# Side-chain swaps in a minibinder against UDP-4-amino-4,6-dideoxy-N-acetyl-beta-L-altrosamine N-acetyltransferase

Target, from Nonomuraea: MLRRVQDEDLPVMRRWRNHPRVRAASFTTHEITEEEHARWWAAARADATRHVLIYHHDGAAAGVVTYAGLAPKSVYWGFYLDLDGLERSGALLRAWIGLERAAIEHAFGPLGMTTLRGEVLADNEPVRRLHRRFGFAEVGEYQRDVDGEPRDVVALELRKEEA

Starting binder: QDEDEIEDIVFSFSDAQTKQFRSRYYYLARRGQLSELSELERMAFSVLEEFLNSNPFFGGDFFPYGHRRRRYYRFRNRDDDDDYYVFFDDD

A model of the two together, with the target as the first chain:
């Protein structure tokens, strides 16, 4: 279940985002300060092309889903999870799968998108394999600058099947 | 092929089944009794742990998402061991 982010969510979102494993897999790898995070949120809430949501697993807040670059039929997306909390509860795999389903349904339903796009570090093989199981196609391979170093990136795309 | 079937099994686990399977594996490992697991069970554990220890992070950068992305392709230069890059900007 997804709900829109509120100001009260910011501290927990930053804590989840600053988890070392989340940072290592992202395109911004330094620890995010409270000031940086507040500036990001101020920009995000003012930008009609960005939607930021909290994912709930079994009634508990468990992750963040972002949509960005919202266009008439396509959007980019991303997510991260409460890794420590989900590992302690043993729910990590099911919460991950549930987040993927909820985010795809939200994009194709309420947002009215027909194309969902994302990027992942090429060496994150499990994430690439899981997305293929949801029907994402790998449509591009290139490098991005991550903290001054080029990193290999794979572009993913999921198109809504016509009814 | 076999890996896809193993993934199907692992992704069908409930949270309770995942916990029970991991607990049984570690119990047997501590006792030196991993031979009691079938090959299928050992492969399933390996796949399960691969996903559980992965970085389930995907998608756009928290900062500075929405800015022009600079794409480039690496070309490996065998003779002098130097790479070079060709750059593209997204609109």
């Amino acid at each position: 279940m997804l709900r829109r982010v509120q100001d009260e969510d910011l501290p927990v979102m930053r804590r989840w985002r600053n988890h070392p494993r989340v940072r290592a897999a992202s395109f911004t790898t330094h620890e995010i300060t409270e000031e940086e995070h507040a500036r990001w949120w101020a920009a995000a809430r003012a930008d009609a092309t960005r939607h930021v949501l909290i994912y709930h697993h079994d009634g508990a807040a468990a992750g963040v889903v972002t949509y960005a670059g919202l266009a008439p039929k396509s959007v980019y997306w991303g997510f991260y999870l409460d890794l420590d909390g989900l590992e302690r509860s043993g729910a990590l795999l099911r919460a991950w799968i549930g987040l993927e389903r909820a985010a795809i349904e939200h994009a194709f339903g309420p947002l009215g998108m027909t194309t969902l796009r994302g990027e992942v570090l090429a060496d994150n093989e499990p994430v690439r394999r899981l997305h293929r199981r949801f029907g994402f196609a790998e449509v591009g391979e290139y490098q991005r600058d991550v903290d001054g170093e080029p990193r290999d990136v794979v572009a993913l795309e999921l198109r809504k099947e016509e009814a | 092929q076999d890996e896809d079937e193993i993934e199907d099994i692992v992704f069908s686990f409930s949270d309770a089944q995942t916990k029970q399977f991991r607990s049984r594996y570690y119990y047997l490992a501590r006792r030196g009794q991993l031979s009691e697991l079938s090959e299928l069970e050992r492969m399933a554990f390996s796949v399960l742990e691969e996903f559980l220890n992965s970085n389930p992070f995907f998608g756009g950068d928290f900062f500075p998402y929405g800015h022009r992305r600079r794409r480039y392709y690496r070309f490996r230069n065998r003779d002098d061991d130097d790479d070079y890059y060709v750059f593209f900007d997204d609109d």

All structures and outcomes here were predicted by computer, and none was measured in the lab.

## K19N

Swapping K19 for asparagine in the binder's second helix left predicted binding about the same. The lysine had hydrogen-bonded to the backbone of target S89 and rested against G90. The shorter asparagine kept only the G90 contact, so that hydrogen bond seemed dispensable. The starting sequence remained the working design.

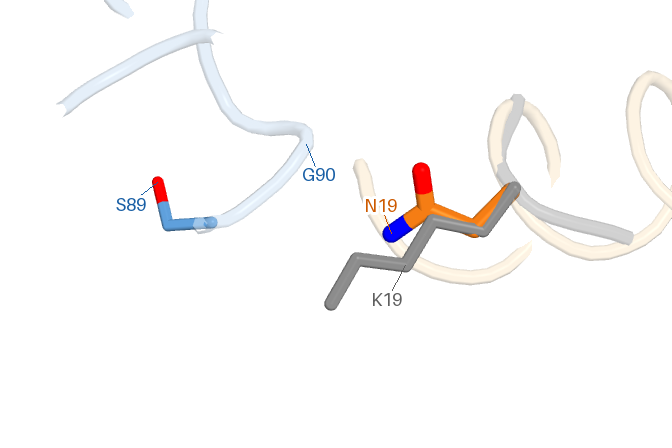
K19N beside target S89 and G90, with the old side chain gray, the new one orange and target residues blue. Throughout, dashed lines are the polar contacts of just the one model drawn; some don't hold up in repeat predictions, and the text doesn't count them.

## F62N

The loop variant F62N scored level with the working design and was dropped. The phenylalanine had only grazed target W40, whereas asparagine lay against A68, Y76 and W77 and hydrogen-bonded to the W77 backbone. Losses elsewhere, including binder R74's salt bridge to target D152, may have offset those gains.

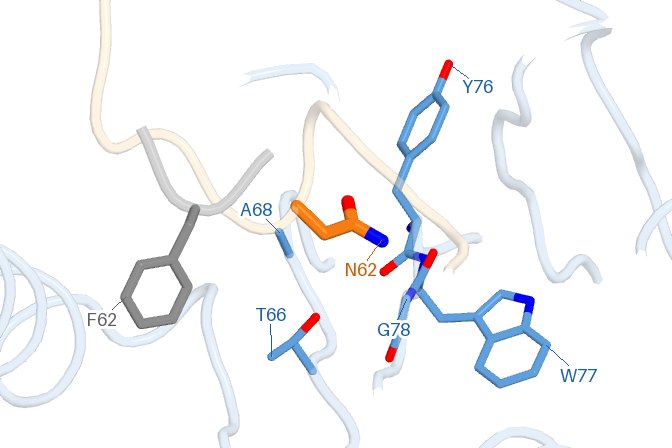
F62N with target T66, A68, Y76, W77 and G78, the old binder overlaid on the new pose.

## F13E

With F13E, the binder was predicted to bind worse, so phenylalanine stayed. Both side chains in this loop position barely reached target R94, which explained little. Elsewhere, binder E3 and R74 lost their salt bridges to target R129 and D152, hinting at an indirect effect on how the binder sat.

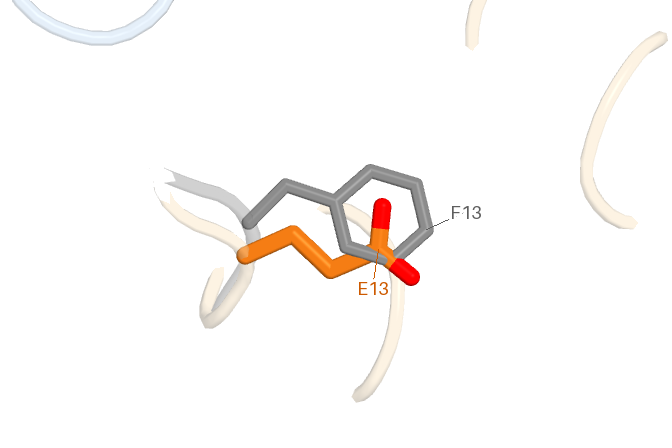
F13E, with no target residue near enough to draw.

## N53H

N53H, in the third helix, made no real difference to predicted binding and was not kept. Asparagine had brushed target R21, and histidine brushed both R21 and E87, without either forming a firm interaction.

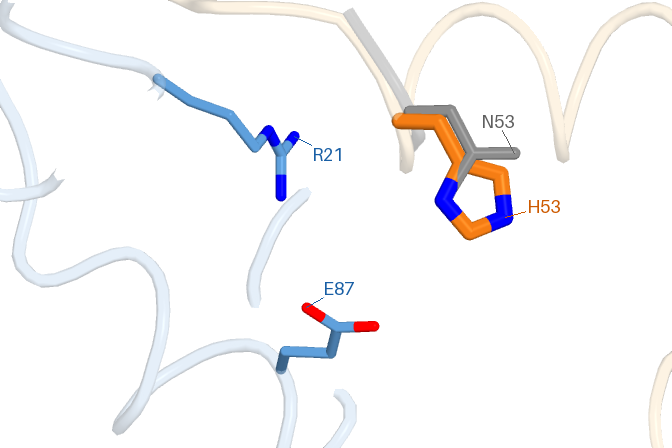
N53H near target R21 and E87.

## F51D and R74K

The variant combining F51D and R74K was expected to be a far weaker binder and was discarded. F51, in the third helix, had packed against target W96, P126 and R129, while loop residue R74 had paired with target D152. The variant could not be placed reliably on the target. Putting a carboxylate against tryptophan and proline was a plausible cause, since lysine kept the charge at 74, but neither swap was tried alone.

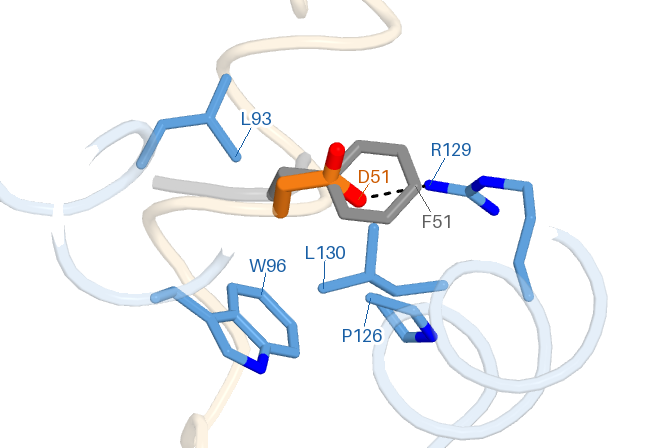
F51D among target L93, W96, P126, R129 and L130.

## R70K

Predicted binding held steady with the loop swap R70K, and arginine was retained. It had skimmed target Q143, R144 and D145, and lysine skimmed the latter two. Keeping the same charge at such a loose contact apparently mattered little.

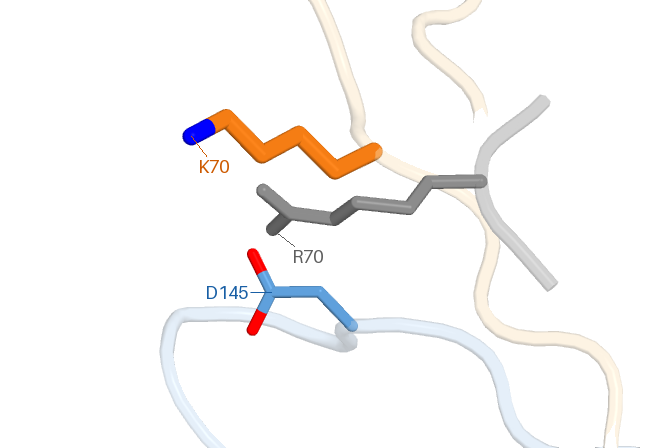
R70K next to target D145.

## D4Q

D4Q, in the first helix, scored about even with the working design and was set aside. Aspartate and glutamine each made only glancing contact with target R133, so there was no steady salt bridge to lose by removing the charge.

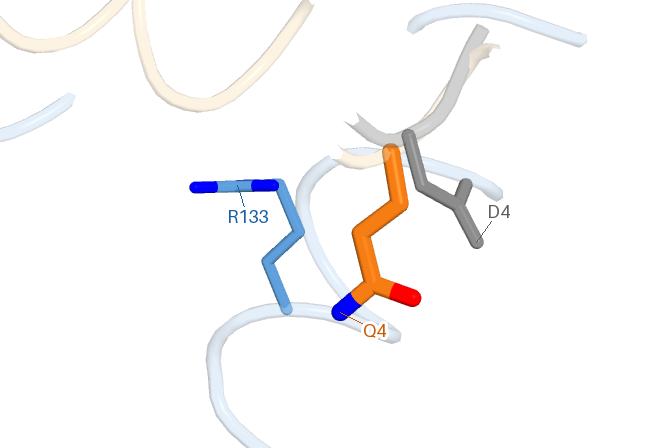
D4Q near target R133.

## F51Y and F57S

Together, F51Y and F57S were predicted to bind better, and this variant became the working design. Tyrosine preserved the ring's packing against target W96 and P126, reached L130 and hydrogen-bonded to R129. It plausibly suited a greasy patch with a polar rim.

In the following loop, F57 had leaned on target V22, A25, S26 and Y80. Serine kept only Y80 from that set but hydrogen-bonded to the F79 backbone, and neighboring binder F58 gained contact with target G78. A smaller residue may have let the loop settle closer, though either swap could have supplied the gain.

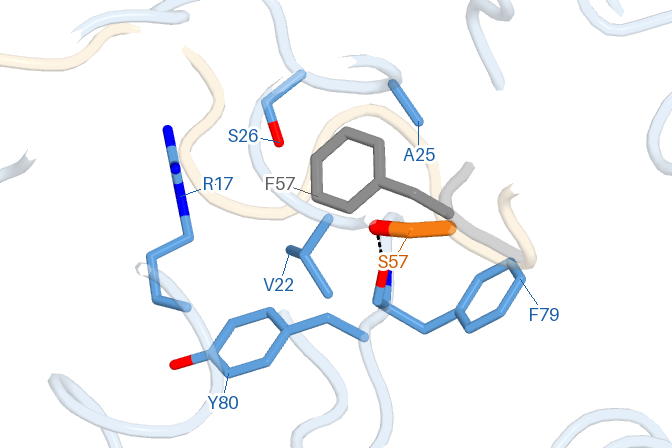
F57S with target R17, V22, A25, S26, F79 and Y80.

## K19S and R69W

Pairing K19S with R69W left predicted binding essentially unchanged, and neither was adopted. Serine lost the contact with target G90. Loop residue R69 had hydrogen-bonded to target Y76 and formed a salt bridge with E119, but also sat near the like-charged R144. Tryptophan instead packed against target F27 and made a backbone hydrogen bond to R144, perhaps an even trade.

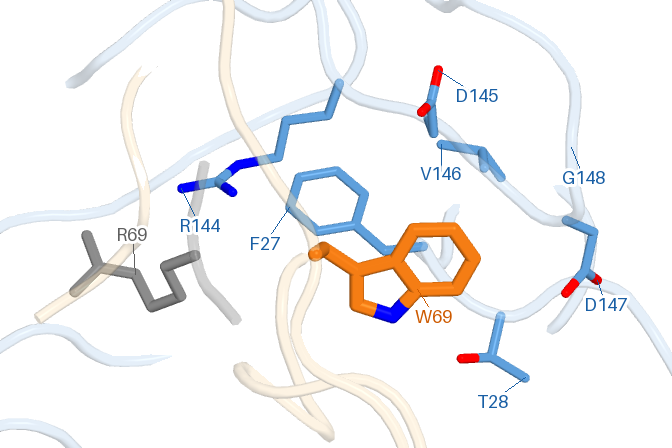
R69W with target F27, T28 and R144 through G148, the old binder overlaid on the new pose.

## D4H and V10L

The first-helix swaps D4H and V10L scored on a par with the working design and were left behind. Histidine packed against target R133 and hydrogen-bonded to it, where aspartate had hardly made contact. Leucine, like valine, only brushed target L93. The added contacts brought no evident benefit.

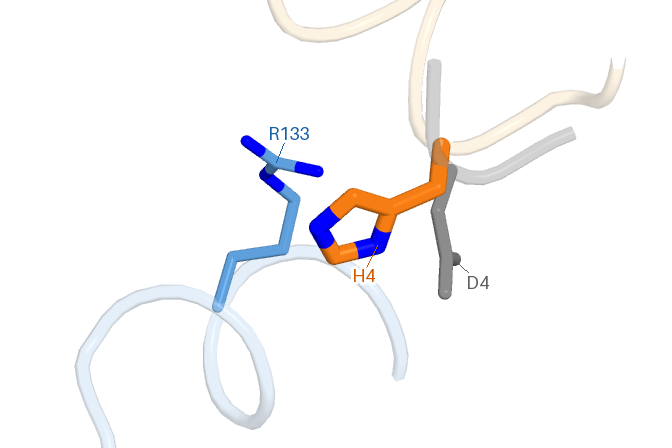
D4H beside target R133.

## Y51R and F63Y

Predicted binding was far weaker with Y51R and F63Y, and both were rejected. Y51 had occupied the target's W96, P126 and L130 patch, and loop residue F63 had by then been resting on target A68. No dependable pose emerged for the variant. Arginine would have brought a positive charge to a nonpolar site beside target R129. As with F51D, losing the ring was the likelier cause, but the second swap left room for doubt.

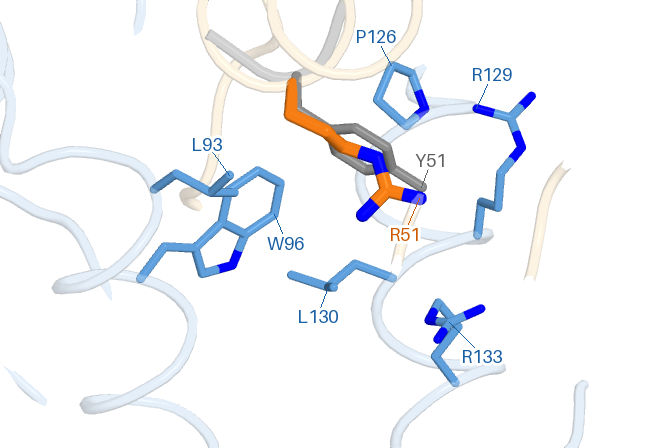
Y51R among target L93, W96, P126, R129, L130 and R133.

## F11L

The first-helix variant F11L was expected to be a stronger binder and took over as the working design. Leucine retained phenylalanine's packing against target I97 and L130 and its backbone hydrogen bond to R94, but no longer pressed on R133. Binder D4 gained a salt bridge to target R133, and binder F13 a backbone hydrogen bond to target R94. The smaller hydrophobic side chain may have fitted better while leaving the arginine room to pair.

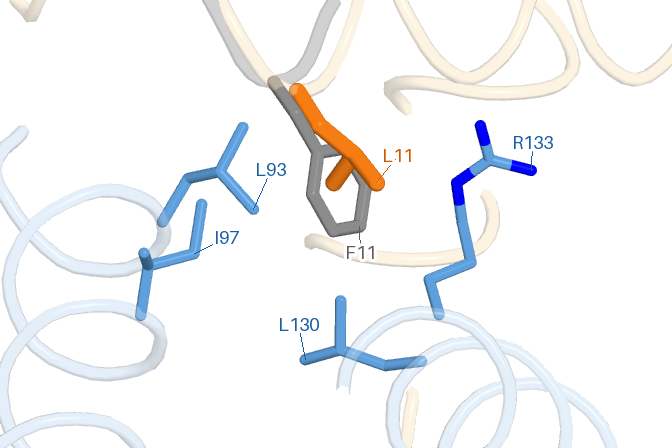
F11L with target L93, I97, L130 and R133.

## R71Y and Y72K

The adjacent loop swaps R71Y and Y72K were predicted to bind about as well as the working design, which stayed in place. R71 had packed against target Y142 and the like-charged R144, while tyrosine there barely met Q143. Y72 had packed on target Q143 and shared a backbone hydrogen bond with it, and lysine kept neither interaction. This stretch apparently contributed little, or relief of charge repulsion balanced the losses.

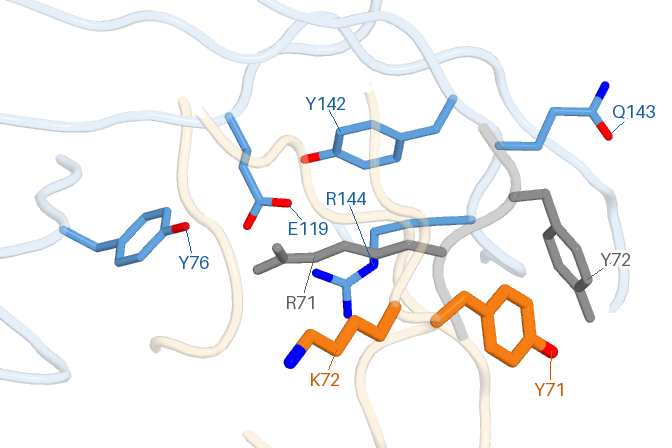
R71Y and Y72K with target Y76, E119, Y142, Q143 and R144.

## T18I and Y85R

T18I with Y85R scored above the working design, and both swaps were carried forward. In the second helix, threonine had made no lasting target contact, whereas isoleucine packed against target L93. Loop residue Y85 had touched target Q143, but arginine made no stable contact. The new hydrophobic packing was the more obvious explanation, although its effect was not isolated.

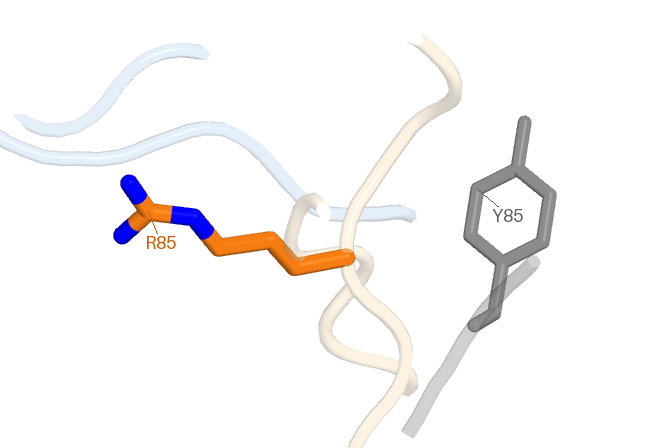
Y85R, with the old binder overlaid on the new pose and no target residue close enough to show.

## F58P

F58P was predicted to bind worse and was not adopted. This loop phenylalanine had nestled among target W77, G78, F79, G118, E119, V120, V127, H131 and L156, with a backbone hydrogen bond to F79. Proline touched only G78 and F79, and the hydrogen bond disappeared. Its small ring and lack of a backbone NH probably made it a poor match for this pocket.

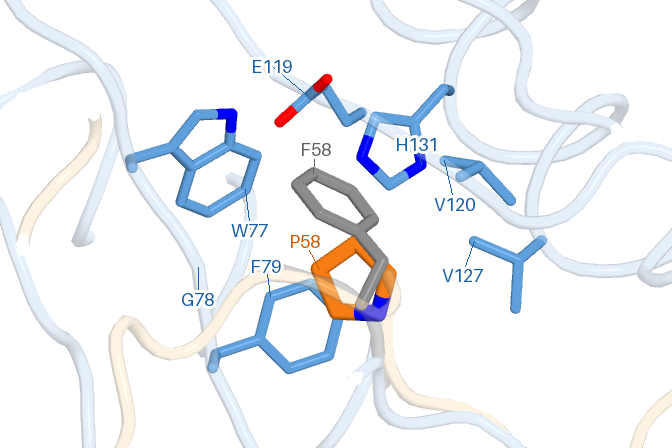
F58P with target W77, G78, F79, E119, V120, V127 and H131.

## Y72R

Y72R gave much the same predicted binding, so tyrosine remained. Arginine lost the packing and backbone hydrogen bond to target Q143, and binder R71 and R74 lost their links to target E119 and E141. As with the earlier lysine at 72, contacts along this loop appeared expendable.

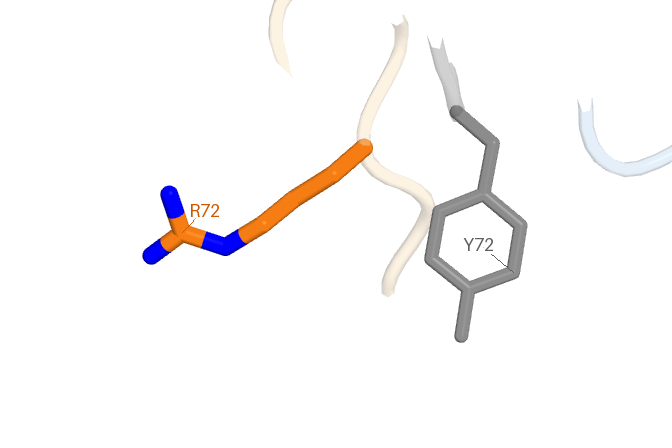
Y72R, with the old binder overlaid on the new pose and no target residue within drawing range.

## The resulting design

The best design carried F11L, T18I, F51Y, F57S and Y85R. It was predicted to bind far better than the starting binder, with a confidently modelled interface.

Its sequence: QDEDEIEDIVLSFSDAQIKQFRSRYYYLARRGQLSELSELERMAFSVLEEYLNSNPSFGGDFFPYGHRRRRYYRFRNRDDDDDYRVFFDDD

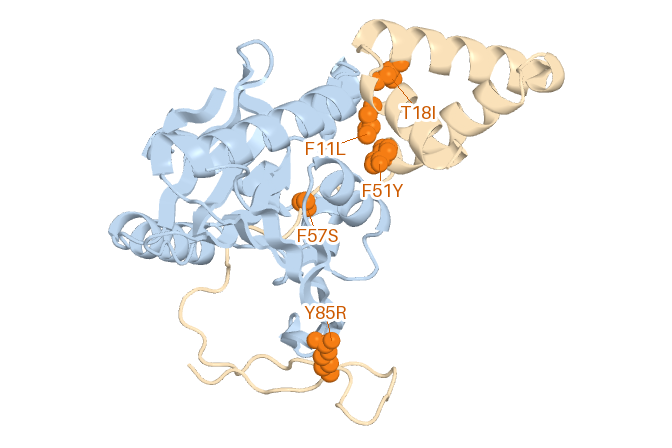
The final complex, with the target pale blue, the binder pale orange and the changed side chains as orange spheres.

## What the predictions favored

The predictions favored hydrophobic side chains against the target's helical patch of L93, W96, I97, P126 and L130. That meant an aromatic ring at binder 51, leucine over phenylalanine at 11 and possibly isoleucine at 18. They also favored phenylalanine at binder 58, filling the pocket around target F79 and V120, with serine a good fit at 57. Support for the choices at 18, 51 and 57 came only from paired swaps.

Around this core, binder D4, E7, D8 and E50 formed salt bridges with target R129 and R133, although the charge at 4 proved replaceable when tested. Binder positions 19, 53, 62 and 69 through 72 tolerated the swaps tried, and extra contacts did not reliably help. The predictions argued against proline at 58, glutamate at 13 and, most sharply though never in isolation, a charged side chain at 51.